A tryptophan on one of the target's helices was the most distinctive residue of the site, its broad indole ring set among small and aliphatic side chains. The target was a flavodoxin-like domain-containing protein from a Candidatus Woesearchaeota archaeon, and the binder was an 85-residue minibinder. All structures were models of the two proteins together, and every outcome was computed from them, not measured.

Target sequence: MKPLVVYYSRTGTTREAALGIAENLNAEIEEIKDKKSRKGIRGWLSAGKDAATKNPADITEIKKNPKEYDLVVIGTPVWAGTMAPAIRTYLNQHKIKKAAFFCTSGSGKEAVTFSDMLEIALGSKLVAQLSLSAKDVKSKKIGEKLNRFIAQIRSCR

Starting binder: QKLTFEQVADILAGNAEDIASDDDMDEEELRKTLEELGKEVKGDSTVEVYFDRDDDGNKTVRIIFTVREGGETKTVDIYFKSRKQ

Co-folded model of the target and the binder:
Amino acid sequence: MKPLVVYYSRTGTTREAALGIAENLNAEIEEIKDKKSRKGIRGWLSAGKDAATKNPADITEIKKNPKEYDLVVIGTPVWAGTMAPAIRTYLNQHKIKKAAFFCTSGSGKEAVTFSDMLEIALGSKLVAQLSLSAKDVKSKKIGEKLNRFIAQIRSCR
Amino acid sequence: QKLTFEQVADILAGNAEDIASDDDMDEEELRKTLEELGKEVKGDSTVEVYFDRDDDGNKTVRIIFTVREGGETKTVDIYFKSRKQ
């Protein structure tokens, strides 16, 4: 199996989770970059408004074609109850046959976020979902949740 | 098109942990930015922002965003702290 981890991260929390997943899967990894700055308070508002209104972002050209991978793991922070705009763009532009989703959330909107992601990625076989808080990412609990996520991926050949 | 209260609540609540990582948070900028957001919301809004420190010395932020629409008042009240590495 040839896995790819794709993620967007504004502040590094989602990046830390993505790195841990990629290590455990022995996966290649790519960060999706939003062309719009999401830094600072104005970036926070801009990010939330684009997410809330389902406005996709303009992203930089990807370097790793998802068609070359047997599994694509897609990671997003939860912004305004859904995926980051950059991840919305990625899912709109690329068809994925086998997918797993993870998100980082402080608000408990992971189920809605995953439902929104699957709605765009119709036709994908979703084999696993993982929700992490920022506390999970910084604690030993990430290992426990990660092991369950990896097991779900491996059991769905 | 104007934002609903539910969209504003989701914006504020969903992004709180990301904001806690931002070392450059300025009280006046946050207040002004939230007031601008209030102009994009259906109804009349008010914003209260409180910066403080907890017993461990961590910066804390509390945001109280209130919307009045059609005689109904709705409030989102958010509290988060800056986490140091």

That tryptophan, Trp44, belonged to a helical stretch of the target that also included Ile41, Arg42, Leu45, Ala47, Gly48, Lys49, Ala52 and Thr53. Target loops supplied Arg10, Trp79, Ala80 and Lys109. The binder faced this surface with its first two helices and the loop between them. At each step, a script made swaps in the best binder so far, called the parent.

## Step 1: Gly14Phe/Asp18Glu

With Gly14Phe/Asp18Glu, both in helix 1, predicted binding was essentially unchanged. Gly14 had only grazed target Ala80, whereas the phenylalanine lay against target Trp44 and Trp79. Position 18 exchanged a hydrogen bond to target Thr11 for a salt bridge with target Arg10. Both new contacts were chemically reasonable, and they did not explain the lack of a gain. The starting binder remained the parent.

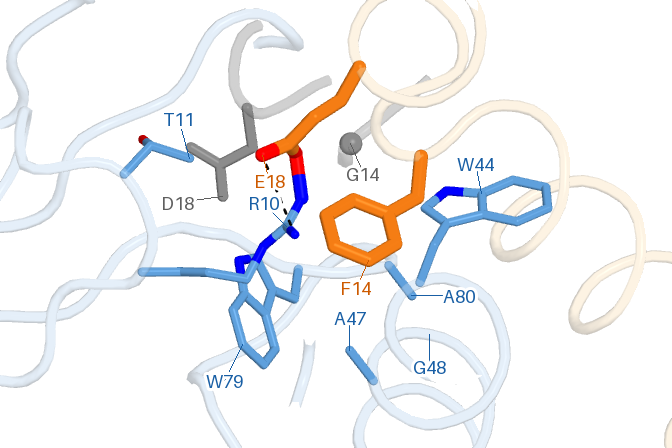
Gly14Phe/Asp18Glu near target Arg10, Thr11, Trp44 and Trp79, with old side chains in gray, new ones in orange and target residues in blue. Throughout, dashed lines are the polar contacts of just the one model drawn; the text counts only contacts that most of the models share.

## Step 2: Leu30Tyr/Glu40Phe

The helix 2 pair Leu30Tyr/Glu40Phe underperformed in silico. In the parent, Leu30 rested on target Ile41 and Glu40 formed a salt bridge with target Lys49. The variant could not be placed reliably on the target, so its contacts were unknown. A bulkier ring beside the isoleucine or the loss of the charge pair could have been responsible. Neither swap was kept.

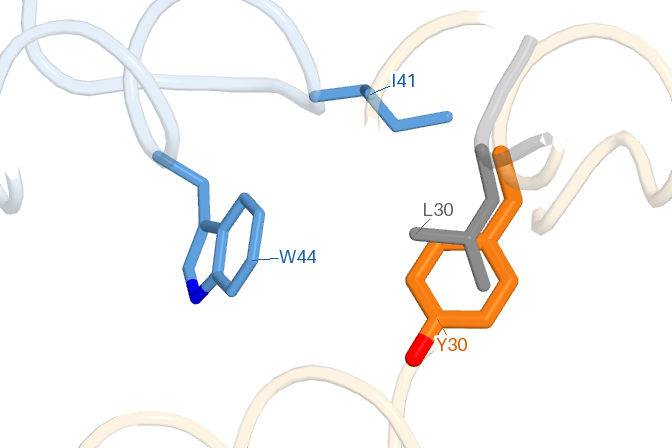
Leu30Tyr beside target Ile41 and Trp44.

## Step 3: Ile11Gln/Asp26Tyr

Predicted affinity was lower for Ile11Gln/Asp26Tyr. Ile11, in helix 1, had covered target Gly48, Lys49 and Ala52, while Asp26, in the loop, had only brushed target Ile41. Again the model gave no trustworthy binding position. A polar amide would plausibly suit that small, largely nonpolar patch less than isoleucine did, although the tyrosine could also have contributed. The parent stayed as it was.

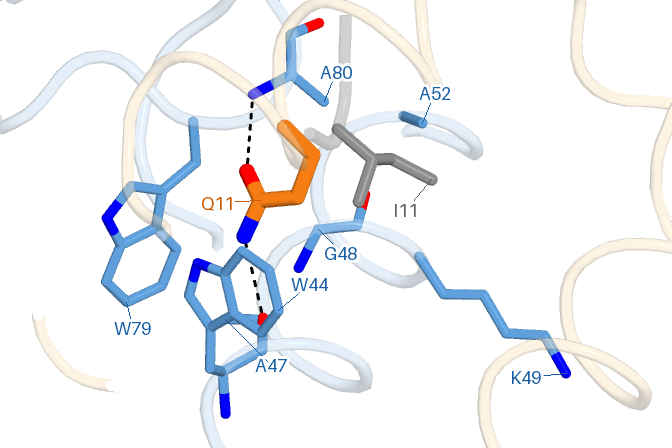
Ile11Gln with target Gly48, Lys49, Ala52 and their neighbors.

## Step 4: Asp18Glu/Asp22Glu

The modelled interface improved with Asp18Glu/Asp22Glu, which lengthened two acidic side chains by one methylene each. In place of the aspartate's hydrogen bond to target Thr11, Glu18 made a salt bridge and a backbone hydrogen bond with target Arg10, and both touched and hydrogen-bonded to target Trp79. In the loop, Asp22 had hardly reached target Gly40 and Ile41. Glu22 also paired with the arginine, and it lay against target Gly40, hydrogen-bonding to its backbone.

Elsewhere, binder Asn15 gained a hydrogen bond to the backbone of target Ala80, and binder Met25 met target Ile41. The extra reach probably helped the carboxylates engage the arginine. Asp18Glu had brought no gain alongside Phe14 in step 1, so Glu22 or the two glutamates together may have mattered. This variant became the parent.

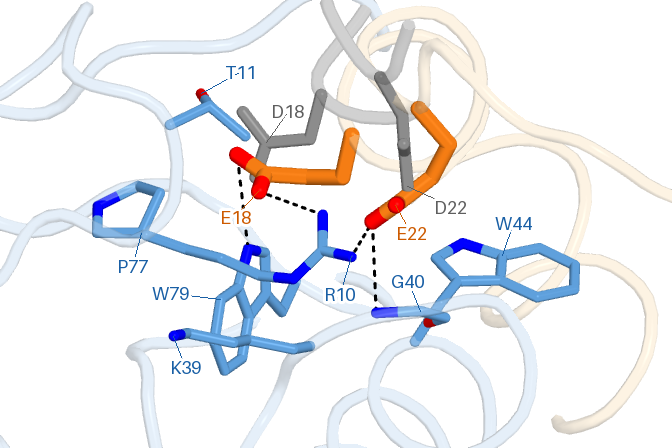
Asp18Glu/Asp22Glu around target Arg10, Gly40 and Trp79.

## Step 5: Glu36Asp/Gln85Lys

Glu36Asp/Gln85Lys left predicted binding about where it was. Position 36, in helix 2, formed a salt bridge with target Arg42 as either acid, so the shorter one apparently sufficed. Position 85, at the binder's C-terminus, had no lasting contact with the target before or after. The swaps were not carried forward.

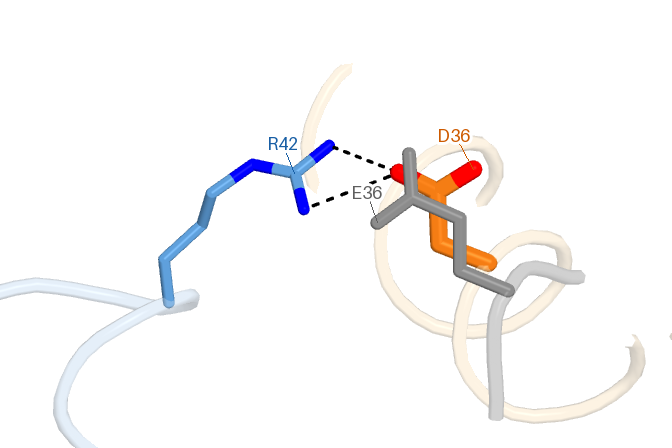
Glu36Asp next to target Arg42.

## Step 6: Asp10Asn/Asn15Met

The helix 1 swaps Asp10Asn/Asn15Met made no appreciable difference in silico. Asn10 still touched target Ala80 but lacked the aspartate's salt bridge with target Lys109. Asn15 had contacted target Trp44 and Trp79, with backbone-mediated hydrogen bonds to target Trp44 and Ala80, whereas Met15 simply leaned on Trp44.

Binder Ile11 also reached that tryptophan, while binder Met25, Thr33 and Leu37 lost contacts along the target helix. New nonpolar contact may have offset the losses, or neither swap may have mattered much. The parent was retained.

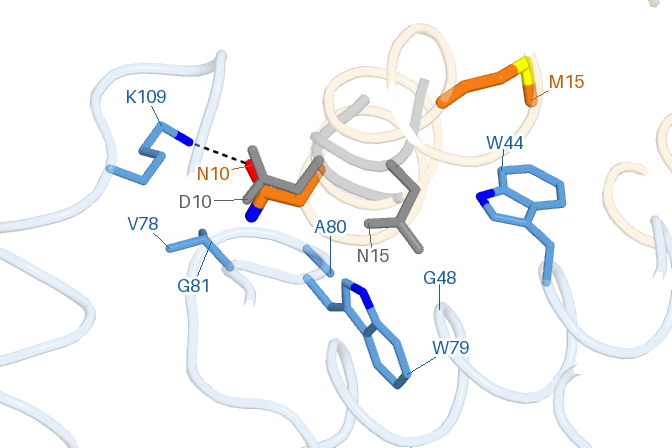
Asp10Asn/Asn15Met near target Trp44, Trp79, Ala80 and Lys109.

## Step 7: Asp10Ile/Glu22Tyr

The Asp10Ile/Glu22Tyr variant was predicted to bind more weakly. Ile10 stayed against target Ala80 but could not pair with target Lys109. Tyr22 lay on target Gly40 and Ile41, without the glutamate's salt bridge to target Arg10 or its hydrogen bond to the Gly40 backbone. Binder Gln7 and Glu18 also lost hydrogen bonds, and binder Lys32 came close to the like-charged target Arg42.

Since the Lys109 bridge had disappeared in step 6 without a net penalty, its loss alone seemed a less likely cause than the change at position 22. Both swaps were dropped.

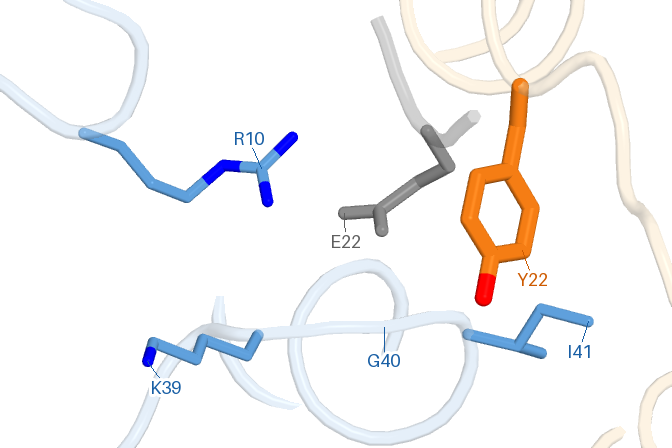
Glu22Tyr beside target Arg10, Gly40 and Ile41.

## Step 8: Glu17Arg/Glu22Asp

Predicted binding was reduced by Glu17Arg/Glu22Asp. Position 17, in helix 1, was marginal either way: the glutamate skimmed target Gly106 and Ala134, and the arginine only Gly106. Asp22 kept its charge but lost the salt bridge with target Arg10 and the hydrogen bond to target Gly40. Together with steps 4 and 7, this suggested that position 22 needed both length and negative charge in this pose, though the charge reversal at 17 could not be excluded as a cause. The parent did not change.

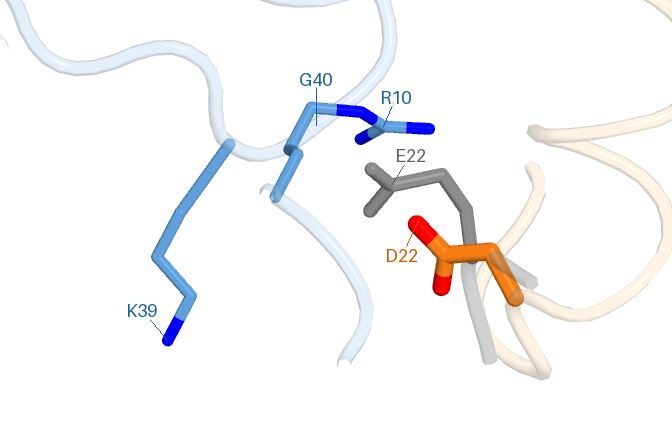
Glu22Asp with target Arg10, Lys39 and Gly40.

## Step 9: Gly14Phe/Asn15Met

Gly14Phe/Asn15Met outperformed the parent in silico. The binder shifted on the target, and where Gly14 had scarcely met target Val78 and Ser107, Phe14 contacted target Trp44, Ala47, Gly48, Trp79 and Ala80. Met15 gave up the asparagine's hydrogen bonds and its contact with Trp79, and lay against target Trp44 and Leu45. Binder Glu18 and Glu22 both came against Trp44, while Glu18 lost its hydrogen bonds to target Arg10 and Trp79, and binder Leu12 left Trp44.

An aromatic ring suits a space bounded by tryptophans and small residues, and a flexible methionine could extend that nonpolar cover. Each swap had appeared earlier with a different partner and brought no gain, so the benefit seemed to depend on their combination or on the surrounding sequence. Both entered the parent.

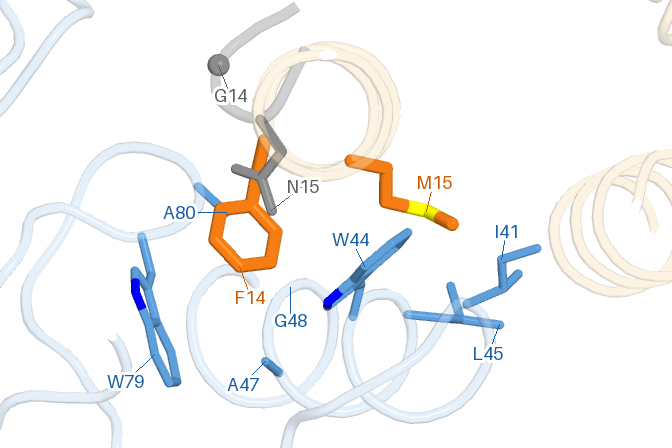
Gly14Phe/Asn15Met among target Trp44, Leu45, Ala47, Gly48, Trp79 and Ala80, with the old binder laid onto the new pose.

## Step 10: Met25Val/Thr33Val

With Met25Val/Thr33Val, predicted affinity was higher. Loop position 25 touched target Ile41 as either residue. In helix 2, Thr33 had rested on target Ile41 and Leu45, and Val33 held both while adding target Arg42. Valine resembles threonine with a methyl in place of the hydroxyl, which probably suited these aliphatic neighbors, although the two swaps were not tested separately. The variant became the new parent.

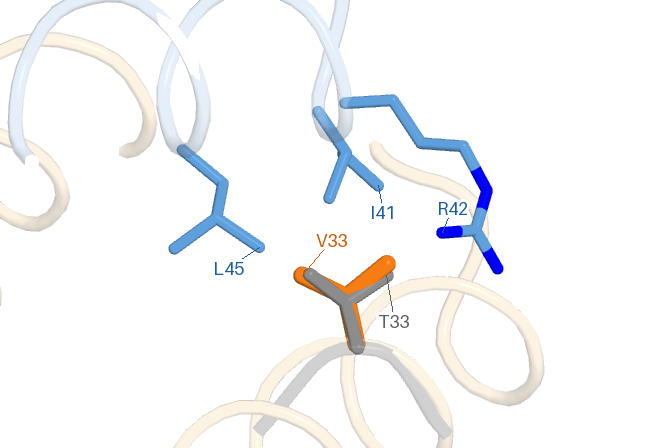
Thr33Val against target Ile41, Arg42 and Leu45.

## Step 11: Gln1Asn/Ile78Val

The conservative pair Gln1Asn/Ile78Val gave lower predicted affinity. Neither the binder's N-terminal residue nor its position 78, in strand 3, held a persistent contact with the target in either version. The contacts therefore offered no explanation, and the swaps were discarded.

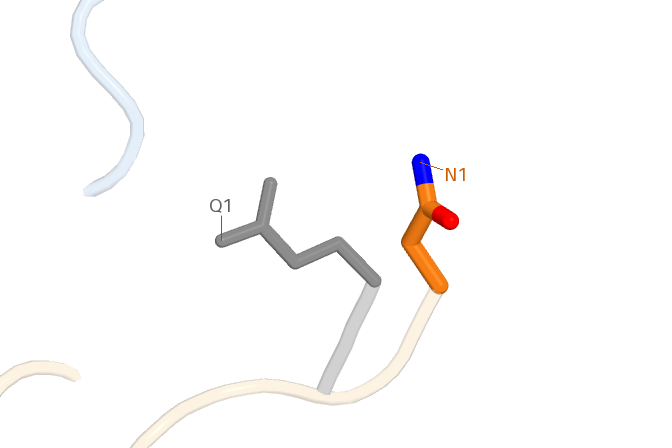
Gln1Asn, with no target residue close enough to be drawn.

## Step 12: Ile19Ala/Thr66Arg

After Ile19Ala/Thr66Arg, predicted binding was much the same. Ile19, in helix 1, had pressed against target Trp44, which the alanine only just reached, and binder Val25 lost contact with target Ile41. Position 66, in strand 2, made no regular contact as either residue. The Ile19 contact thus appeared dispensable, perhaps because other binder residues still covered the tryptophan. The parent was kept.

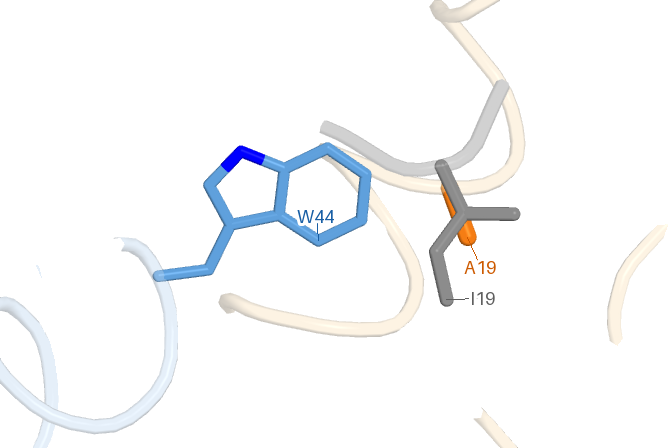
Ile19Ala beside target Trp44.

## Step 13: Glu18Asp/Leu30Met

The modelled interface deteriorated with Glu18Asp/Leu30Met. Like the glutamate, Asp18 formed a salt bridge with target Arg10 and touched target Trp44. Met30 kept the leucine's contact with target Ile41 and added Trp44, as did binder Val25, while binder Val33 lost target Arg42. These modest changes did not clearly account for the result, and neither swap was adopted.

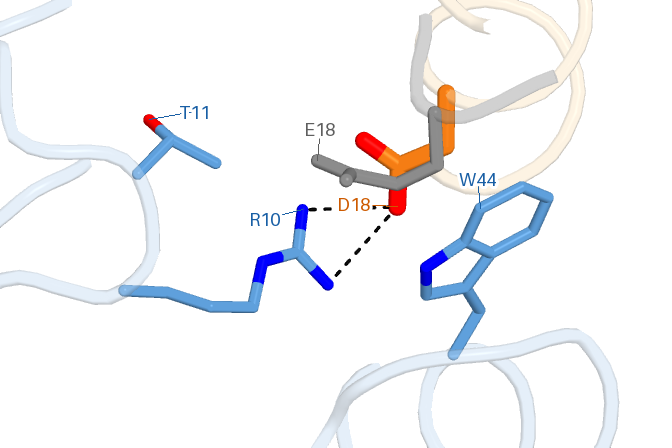
Glu18Asp near target Arg10, Thr11 and Trp44.

## Step 14: Gln7Val/Glu40Val

Gln7Val/Glu40Val was predicted to bind far more weakly. Gln7, in helix 1, had lain against target Ala52 and hydrogen-bonded to its backbone, whereas Val7 only grazed target Ala52 and Thr53. Val40 lost the glutamate's salt bridge with target Lys49 and made no stable contact in its place. Binder Asp10 also came away from target Ala80 and Lys109. Short nonpolar side chains could replace neither polar link, which probably loosened this end of the interface, though the share of each swap was unknown. The parent stood.

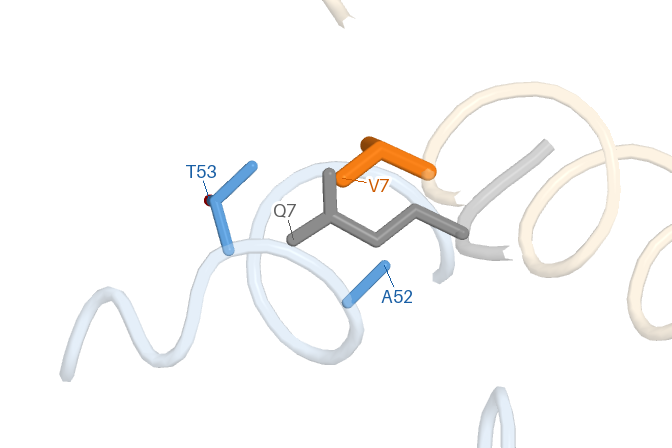
Gln7Val next to target Ala52 and Thr53.

## Step 15: Phe14Glu/Glu18Leu

Predicted binding was greatly reduced with Phe14Glu/Glu18Leu. The pose moved, and Glu14 touched target Trp79 and hydrogen-bonded to target Ser107, giving up the ring's contacts with target Trp44, Ala47, Gly48 and Ala80. Leu18 remained on Trp44 but could not form the salt bridge with target Arg10. Binder Met15 lost target Leu45 and binder Glu22 lost Trp44, although binder Ile11 gained contact with that tryptophan and binder Glu40 lay against target Lys49.

The pair put a charge where the surface was nonpolar and removed one beside an arginine, and either mismatch could have been costly. It was not carried forward.

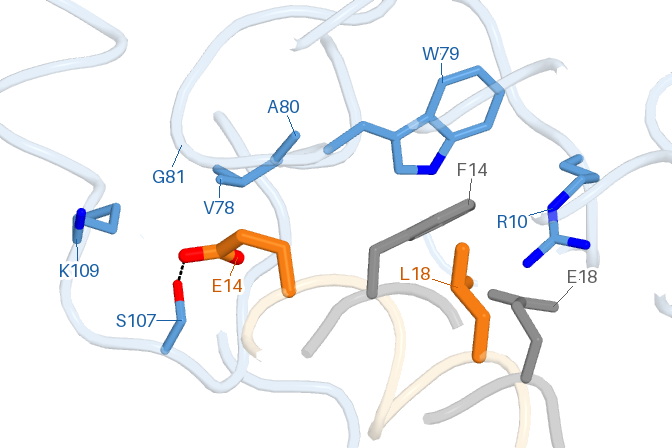
Phe14Glu/Glu18Leu with target Arg10, Trp79, Ala80 and Ser107.

## Final design and target preferences

The best design was the parent from step 10, carrying Gly14Phe/Asn15Met/Asp18Glu/Asp22Glu/Met25Val/Thr33Val. Its predicted binding was greatly improved over the start, and its interface was modelled with confidence.

Final binder: QKLTFEQVADILAFMAEEIASEDDVDEEELRKVLEELGKEVKGDSTVEVYFDRDDDGNKTVRIIFTVREGGETKTVDIYFKSRKQ

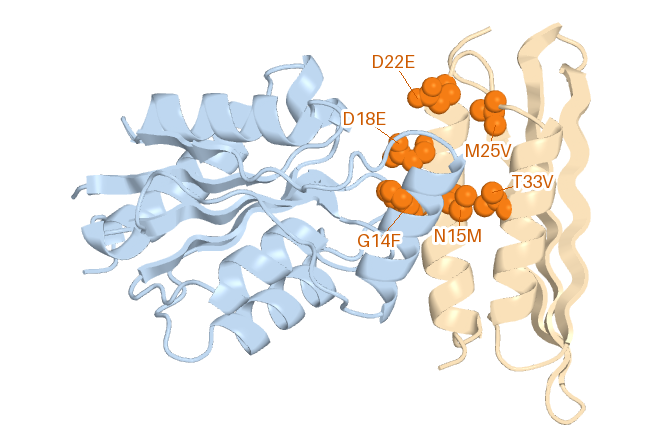
The whole final complex, with the target in pale blue, the binder in pale orange and the side chains that differ from the start as orange spheres.

The predictions favored a nonpolar center. On helix 1, this meant an aromatic ring at binder position 14 against target Trp44 and Trp79, together with methionine at 15 on target Trp44 and Leu45, and isoleucine at 11 over target Gly48, Lys49 and Ala52. Aliphatic residues at binder positions 25, 30, 33 and 37 covered target Ile41 and Leu45.

Around that center, they favored long polar side chains: binder Gln7 for the backbone of target Ala52, Glu40 for target Lys49 and Glu18 for target Arg10. Glutamate was also preferred at 22, where it paired with Arg10 before the pose shifted and rested on Trp44 afterward. Either acid at 36 served target Arg42, while the Asp10 salt bridge and the bulk of Ile19 appeared less important.

The changes to avoid, each seen only as part of a pair, were glutamine at 11, glutamate at 14, tyrosine or methionine at 30, shortening or neutralizing the glutamates at 18 and 22, and nonpolar replacements at 7 and 40.